The target is an MPN domain-containing protein from bacteria.

Target sequence: MNLNLFGEPVPPVTKRIMVRSIEARYRNEVVRDDAPEWVSMRFTKPEQVYEMFRDLRRETKEHFVVLHLDGKNRIVCFDRVSIGSLNQAIVHPREVFKTACLSNAAAILLVHNHPTGDPNPSSEDIAITKRLKESGDILGIRVLDHIIVGDDEFLSFVEQGLL

Starting minibinder sequence: GDDDDDEEYEESLAVWRRNPSLRRAYRRLLRRRRAAGGSDDDEEIVRAFYAEVKAAGAADEEDVEAVARYLRFLYRRYRRLWRRQ

Predicted complex (target, then binder):
């Protein structure tokens, strides 16, 4: 115990320890201005997702978007995982699920466009979806569907028995 | 039983996959019902699909019946996906 000149205890020398912390924050974005009135944020059918992201049909590159759902199947946010040619190295479980974990998603929906306008899945689309489904099962974050946006049509993996 | 349901699902799925014209007809029906403010009731949609395509007479009746069964499986599957939360 250190004492000052008056015999009083001197407080111990201390220091401040600073370590970086990590947090995520939401931002709002308009994804479509003219959605039909029936389009709901509670997911029940793939048509809702198509109508929300219909403008992706105008993109010249592939956009891979992931919608995050809560335990009541409400869409709470989305993440633009990639823009450009899609492959398993870019659309990887670590990139998809890191934001899903941060948003506390109970489930996710996968959405991407084909600039050609043909919504039929490629073999890579199928492989990516399978890998994400398996990863989600481990993490407790279900992959509910994968919707591919074409020109005036879409494809749902669930509707086609692919998921 | 459950095994019978699985076989029926796979058979109806196969018919769904090989009939793009029936898939397009289903999609067109959904668009029209949404535009007219029609019901979202799953069974009403399946019945409307069946009646419209059967009346048109352009498709094999066996295929139309299988696709209608597939749509019922599909809607049941969507309901199950939501209830497992």
């Amino acid at each position: 115990m250190n004492l000052n000149l008056f015999g009083e205890p001197v407080p111990p020398v201390t220091k401040r320890i600073m370590v970086r912390s990590i947090e995520a924050r939401y931002r709002n974005e308009v994804v479509r201005d003219d959605a039909p009135e029936w389009v709901s944020m509670r997911f029940t059918k793939p048509e809702q997702v198509y109508e929300m992201f219909r403008d992706l049909r105008r993109e010249t590159k592939e956009h891979f978007v992931v919608l995050h759902l809560d335990g009541k199947n409400r869409i709470v946010c989305f993440d633009r995982v990639s823009i450009g040619s899609l492959n398993q190295a870019i659309v990887h479980p670590r990139e998809v699920f890191k934001t899903a974990c941060l948003s506390n998603a109970a489930a996710i929906l996968l959405v991407h466009n084909h600039p050609t306008g043909d919504p039929n899945p490629s073999s890579e689309d199928i492989a990516i979806t399978k890998r994400l489904k398996e990863s989600g099962d481990i993490l407790g974050i279900r992959v509910l569907d994968h919707i591919i946006v074409g020109d005036d049509e879409f494809l749902s993996f669930v509707e086609q028995g692919l998921l | 039983g459950d095994d019978d349901d699985d076989e029926e699902y796979e058979e109806s799925l196969a018919v769904w996959r090989r009939n793009p014209s029936l898939r397009r007809a289903y999609r067109r029906l959904l668009r029209r019902r949404r535009a007219a403010g029609g019901s979202d009731d799953d069974e009403e949609i399946v019945r409307a699909f069946y009646a419209e395509v059967k009346a048109a007479g352009a498709a094999d009746e066996e295929d139309v019946e299988a696709v209608a069964r597939y749509l019922r499986f599909l809607y049941r599957r969507y309901r199950r996906l939501w209830r497992r939360q």

All structures and outcomes described here come from computational prediction, and none from measurement.

## Variant 1: R27H + R34G

In the starting binder, R27 formed salt bridges with target E47 and E159 and lay against F154, while binder R34 rested on target W38. With R27H + R34G, the binder was predicted to hold the target more tightly, and it became the running best.

H27 kept the F154 contact and hydrogen-bonded to E159, while G34 only grazed W38. The salt bridges were apparently dispensable, though neither edit could be credited alone.

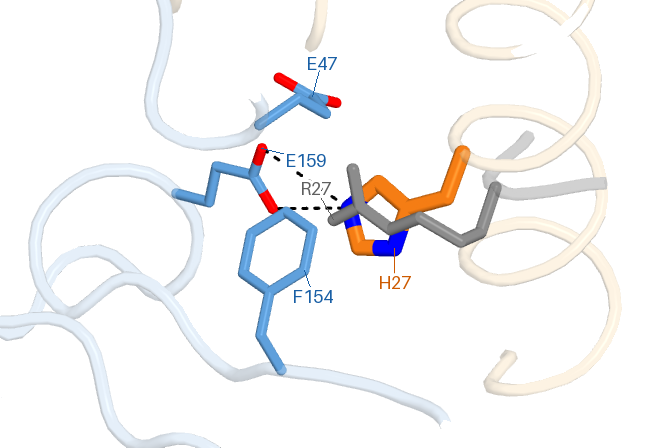
R27H beside target E47, F154 and E159, with the old side chain gray, the new one orange and target residues blue. Each close-up shows one of several predicted models, with close polar atoms joined by dashes; the description keeps to bonds found in a majority of the models.

## Variant 2: H27F + R31Q

Binder H27 lay against target F154 and E159, hydrogen-bonding to the latter, and binder R31 brushed target W38 and E51. Following H27F + R31Q, the complex showed greatly impaired predicted binding.

The variant could not be placed reliably on the target. Phenylalanine keeps a ring but cannot donate a hydrogen bond to E159, a plausible cost, although losing R31's charge may also have mattered.

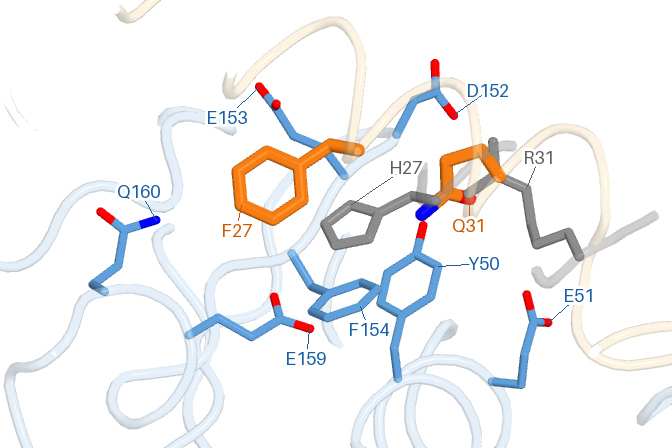
H27F + R31Q, with target residues including E51, F154 and E159.

## Variant 3: L13Y

L13, in the binder's first helix, sat against target G161. The L13Y variant's predicted affinity fell sharply.

No dependable pose emerged, but this lone edit showed that the position was sensitive. Contact with glycine means a close approach to the target's backbone, which may leave little room for a tyrosine ring.

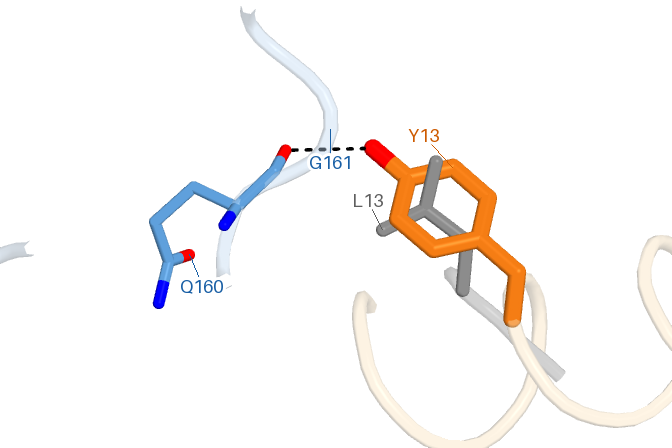
L13Y near target Q160 and G161.

## Variant 4: L13D + L81I

Binder L13 met target G161, while binder L81 touched target V158 and made a backbone hydrogen bond with R142. For the L13D + L81I variant, the computed strength of binding shrank drastically.

Its placement was uncertain. Aspartate would put a charge where leucine had offered a nonpolar surface, and isoleucine branches close to the backbone, which suits helices less well. Either could have been responsible.

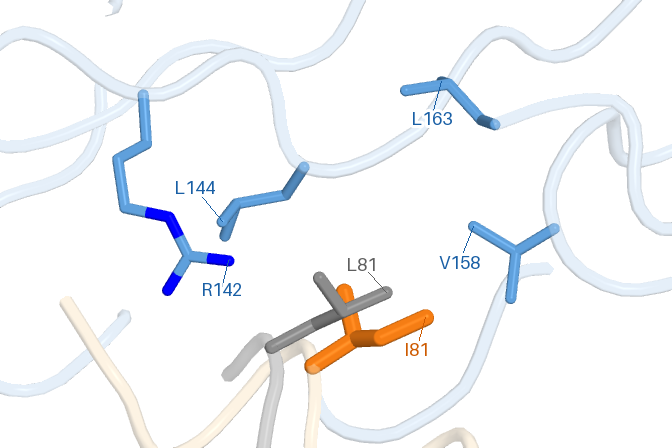
L81I among target R142, L144, V158 and L163.

## Variant 5: H27R + V64A

Binder H27 engaged target F154 and E159, whereas binder V64 had no consistent target contact. H27R + V64A weakened predicted binding.

Arginine recovered its salt bridges to E47 and E159, and A64 stayed out of the interface. Alongside variant 1, this suggested that histidine suited the site better than the longer, charged arginine, though V64A might have affected the binder's fold.

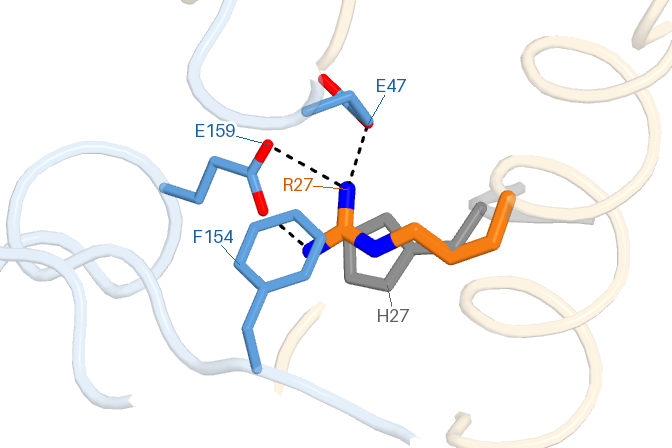
H27R beside target E47, F154 and E159.

## Variant 6: D40P + L74M

D40 lay in a binder loop without lasting target contacts, and binder L74 nestled against target V158 and E159. Introduced into the running best, D40P + L74M produced a large loss in predicted binding.

There was no trustworthy pose to inspect. Proline could have constrained the loop, or flexible methionine could have fitted V158 less well.

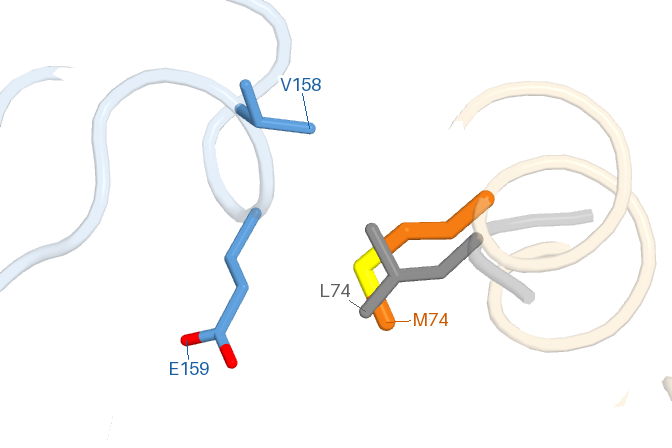
L74M beside target V158 and E159.

## Variant 7: H27V + A35V

Binder H27 supplied a hydrogen bond to target E159 and contact with F154, while binder A35 lightly touched target W38. H27V + A35V gave a much looser predicted binder than the running best.

The binding arrangement was unresolved. Valine, like phenylalanine, cannot hydrogen-bond through its side chain, and two new valines may also have destabilized the second helix.

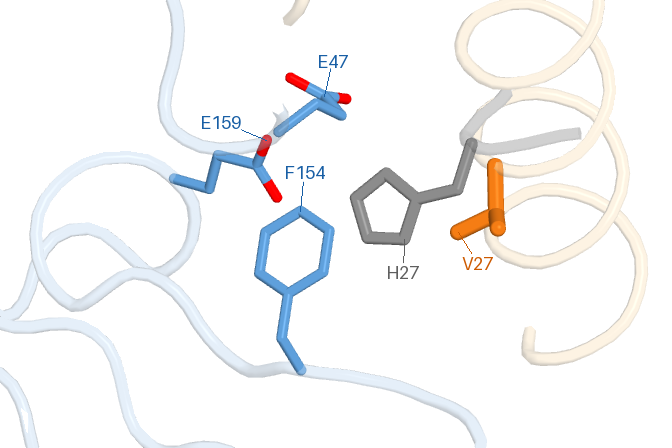
H27V laid onto the earlier design's pose, with target E47, F154 and E159.

## Variant 8: L30A + Y70F

Binder L30 leaned on target E47, and binder Y70 lay against target E159 and hydrogen-bonded to its backbone. Following L30A + Y70F, the complex showed essentially unchanged predicted binding, and the edits were not kept.

A30 still reached E47. F70 lost the hydrogen bond but stayed against E159, suggesting that the ring mattered more than the hydroxyl. New contacts from binder L13 and R17 to target Q160 may also have compensated.

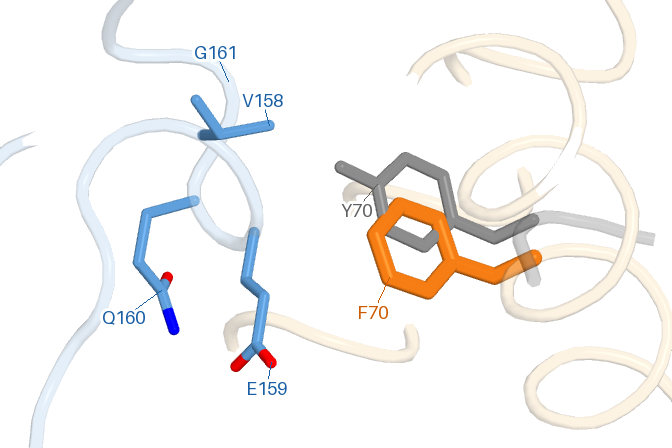
Y70F near target V158, E159, Q160 and G161.

## Variant 9: Y9S + L30G

Binder Y9 skimmed target G161, and binder L30 contacted target E47. The Y9S + L30G variant's predicted affinity was roughly maintained, leaving the running best in place.

S9 had no persistent contact, and G30 only brushed W38 and E47, while binder R31 picked up contacts with target W38 and Y50. Neither replaced side chain seemed essential.

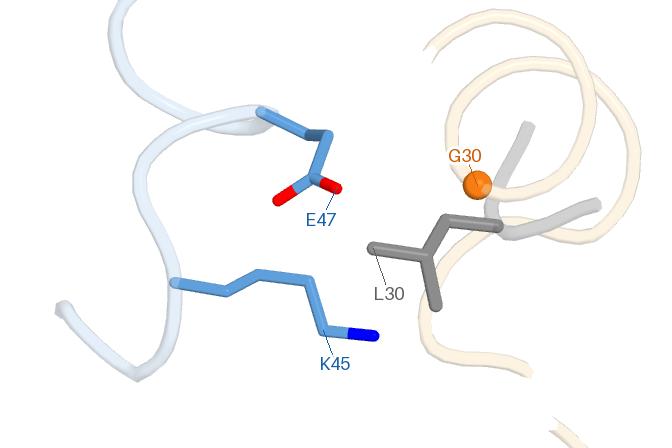
L30G near target K45 and E47.

## Variant 10: R31W + Y70Q

Binder R31 made glancing contact with target W38 and E51, while binder Y70 touched and hydrogen-bonded to target E159. For the R31W + Y70Q variant, the modelled strength of binding dropped steeply.

No reliable complex was obtained. Glutamine removed the ring that variant 8 had preserved, and tryptophan replaced a positive charge near acidic E51 with rigid bulk. Both were plausible causes.

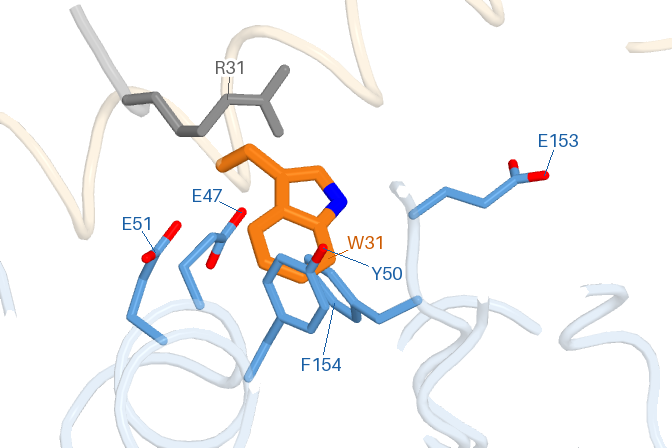
R31W laid onto the earlier design's pose, with target residues including E47, Y50 and E51.

## Variant 11: R23E + L74P

Binder R23 just reached target Q160, and binder L74 sat against target V158 and E159. R23E + L74P severely weakened predicted binding.

The pose was indeterminate. Proline lacks the backbone NH that a helix needs and probably disrupted the fourth helix, while glutamate added negative charge near an already acidic target surface.

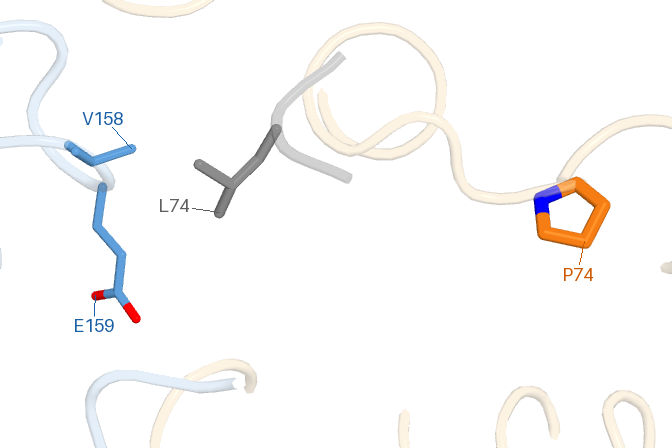
L74P laid onto the earlier design's pose, with target V158 and E159.

## Variant 12: G34L

Binder G34, having no side chain, scarcely met target W38. Introduced into the running best, G34L produced a gain in predicted binding and was carried forward.

L34 settled against W38 and E47, and binder R31 gained a salt bridge to target E51. Leucine probably helped by covering the tryptophan's nonpolar surface and by steadying the helix, which glycine tends to loosen.

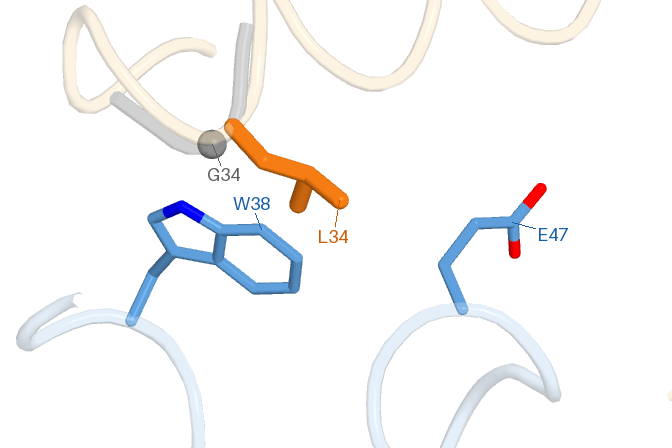
G34L beside target W38 and E47.

## Variant 13: H27S + I45L

Binder H27 now hydrogen-bonded to target E47 and E159 and touched F154, while binder I45 grazed target K45. H27S + I45L gave a looser predicted binder than the running best.

S27 bonded only to E47, and L45 remained marginal. Binder W82 also lost a backbone hydrogen bond with target N73. Serine was polar but probably too short to reach F154 and E159.

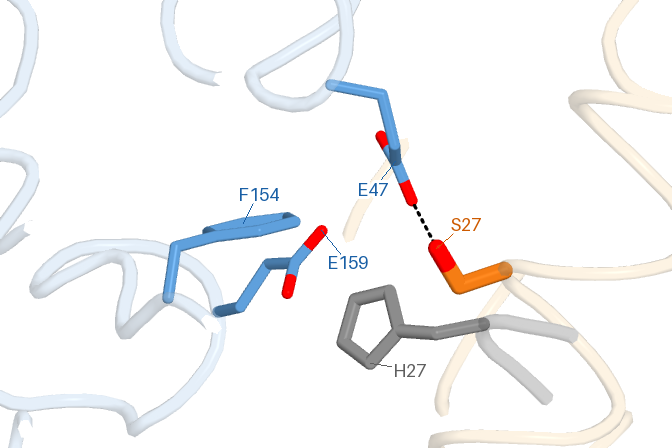
H27S beside target E47, F154 and E159.

## Variant 14: L74Q + Y75W

Binder L74 contacted target V158 and E159, and binder Y75 rested against target K45. Following L74Q + Y75W, the complex showed badly impaired predicted binding.

Q74 kept both contacts and added a hydrogen bond to V158's backbone, but W75 hardly reached K45. Binder L81 lost target V158, and binder R31 lost its salt bridge to target E51. The added hydrogen bond may have been a poor trade for nonpolar cover over V158, although Y75W could share the blame.

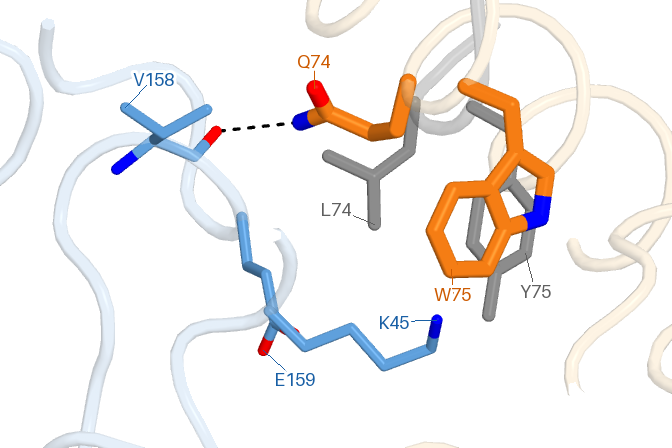
L74Q + Y75W with target K45, V158 and E159.

## Variant 15: H27Q + L74Y

Binder H27 linked target E47, F154 and E159, while binder L74 covered target V158 and E159. The H27Q + L74Y variant's predicted affinity increased, making it the running best.

Q27 lay against F154 and hydrogen-bonded to its backbone and to E159, and Y74 retained leucine's partners. The pose shifted: binder R23 gained a salt bridge to target E153 and binder W16 met target Q160, while binder Y75 left target K45. Glutamine's reach and tyrosine's broad ring may both have helped, but their effects were not separated.

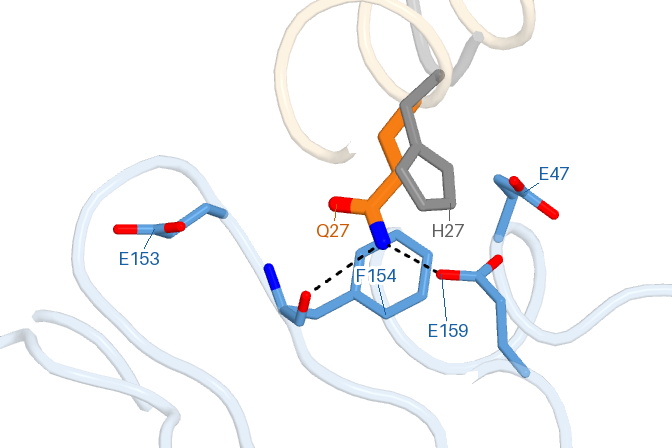
H27Q among target E47, E153, F154 and E159.

## Variant 16: R17M + R31K

Binder R17 hydrogen-bonded to the backbone of target Q160 and G161. Binder R31 lay against target E47 and Y50 and formed salt bridges with E51 and D152. For the R17M + R31K variant, the predicted strength of binding shrank greatly, and the edits were discarded.

No convincing pose remained. Methionine cannot replace arginine's hydrogen bonds, and lysine keeps the charge but lacks the broad guanidinium group suited to bridging several partners. Either change could explain the loss.

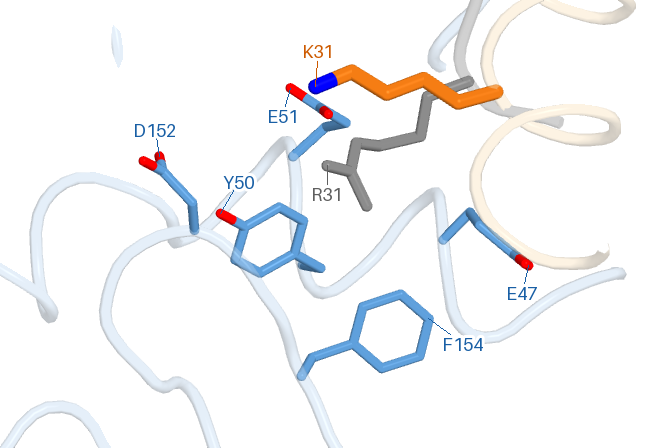
R31K among target E47, Y50, E51, D152 and F154.

## What the target wants

The best design was variant 15, carrying R27Q + R34L + L74Y relative to the start. Its predicted binding was far better, and its interface was modelled with confidence.

Final sequence: GDDDDDEEYEESLAVWRRNPSLRRAYQRLLRRRLAAGGSDDDEEIVRAFYAEVKAAGAADEEDVEAVARYLRFYYRRYRRLWRRQ

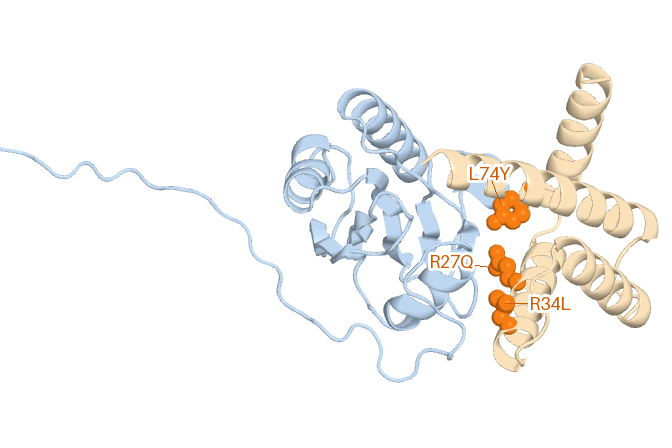
The final complex, with the target pale blue, the binder pale orange and the side chains that differ from the start as orange spheres.

The predictions favored an interface built around target F154 and V158 through G161. Binder position 27 did best with a medium-length hydrogen bonder, histidine or glutamine, reaching both F154 and E159. Leucine or tyrosine at binder position 74 covered V158 and E159, with an aromatic ring at 70 alongside. The clearest single-edit evidence favored leucine at binder position 34, against target W38, and at 13, against target G161.

Binder R17 and R31 appeared worth keeping for the target's backbone and acidic side chains respectively, though they were only changed in paired edits. Binder W16, Y78 and W82 also contacted the target but went untested, whereas positions 9 and 30 tolerated small residues.

The predictions argued against tyrosine at binder position 13 and, less directly, against charge there, nonpolar or very short side chains at 27, and proline or glutamine at 74. An added salt bridge or hydrogen bond did not by itself ensure better predicted binding.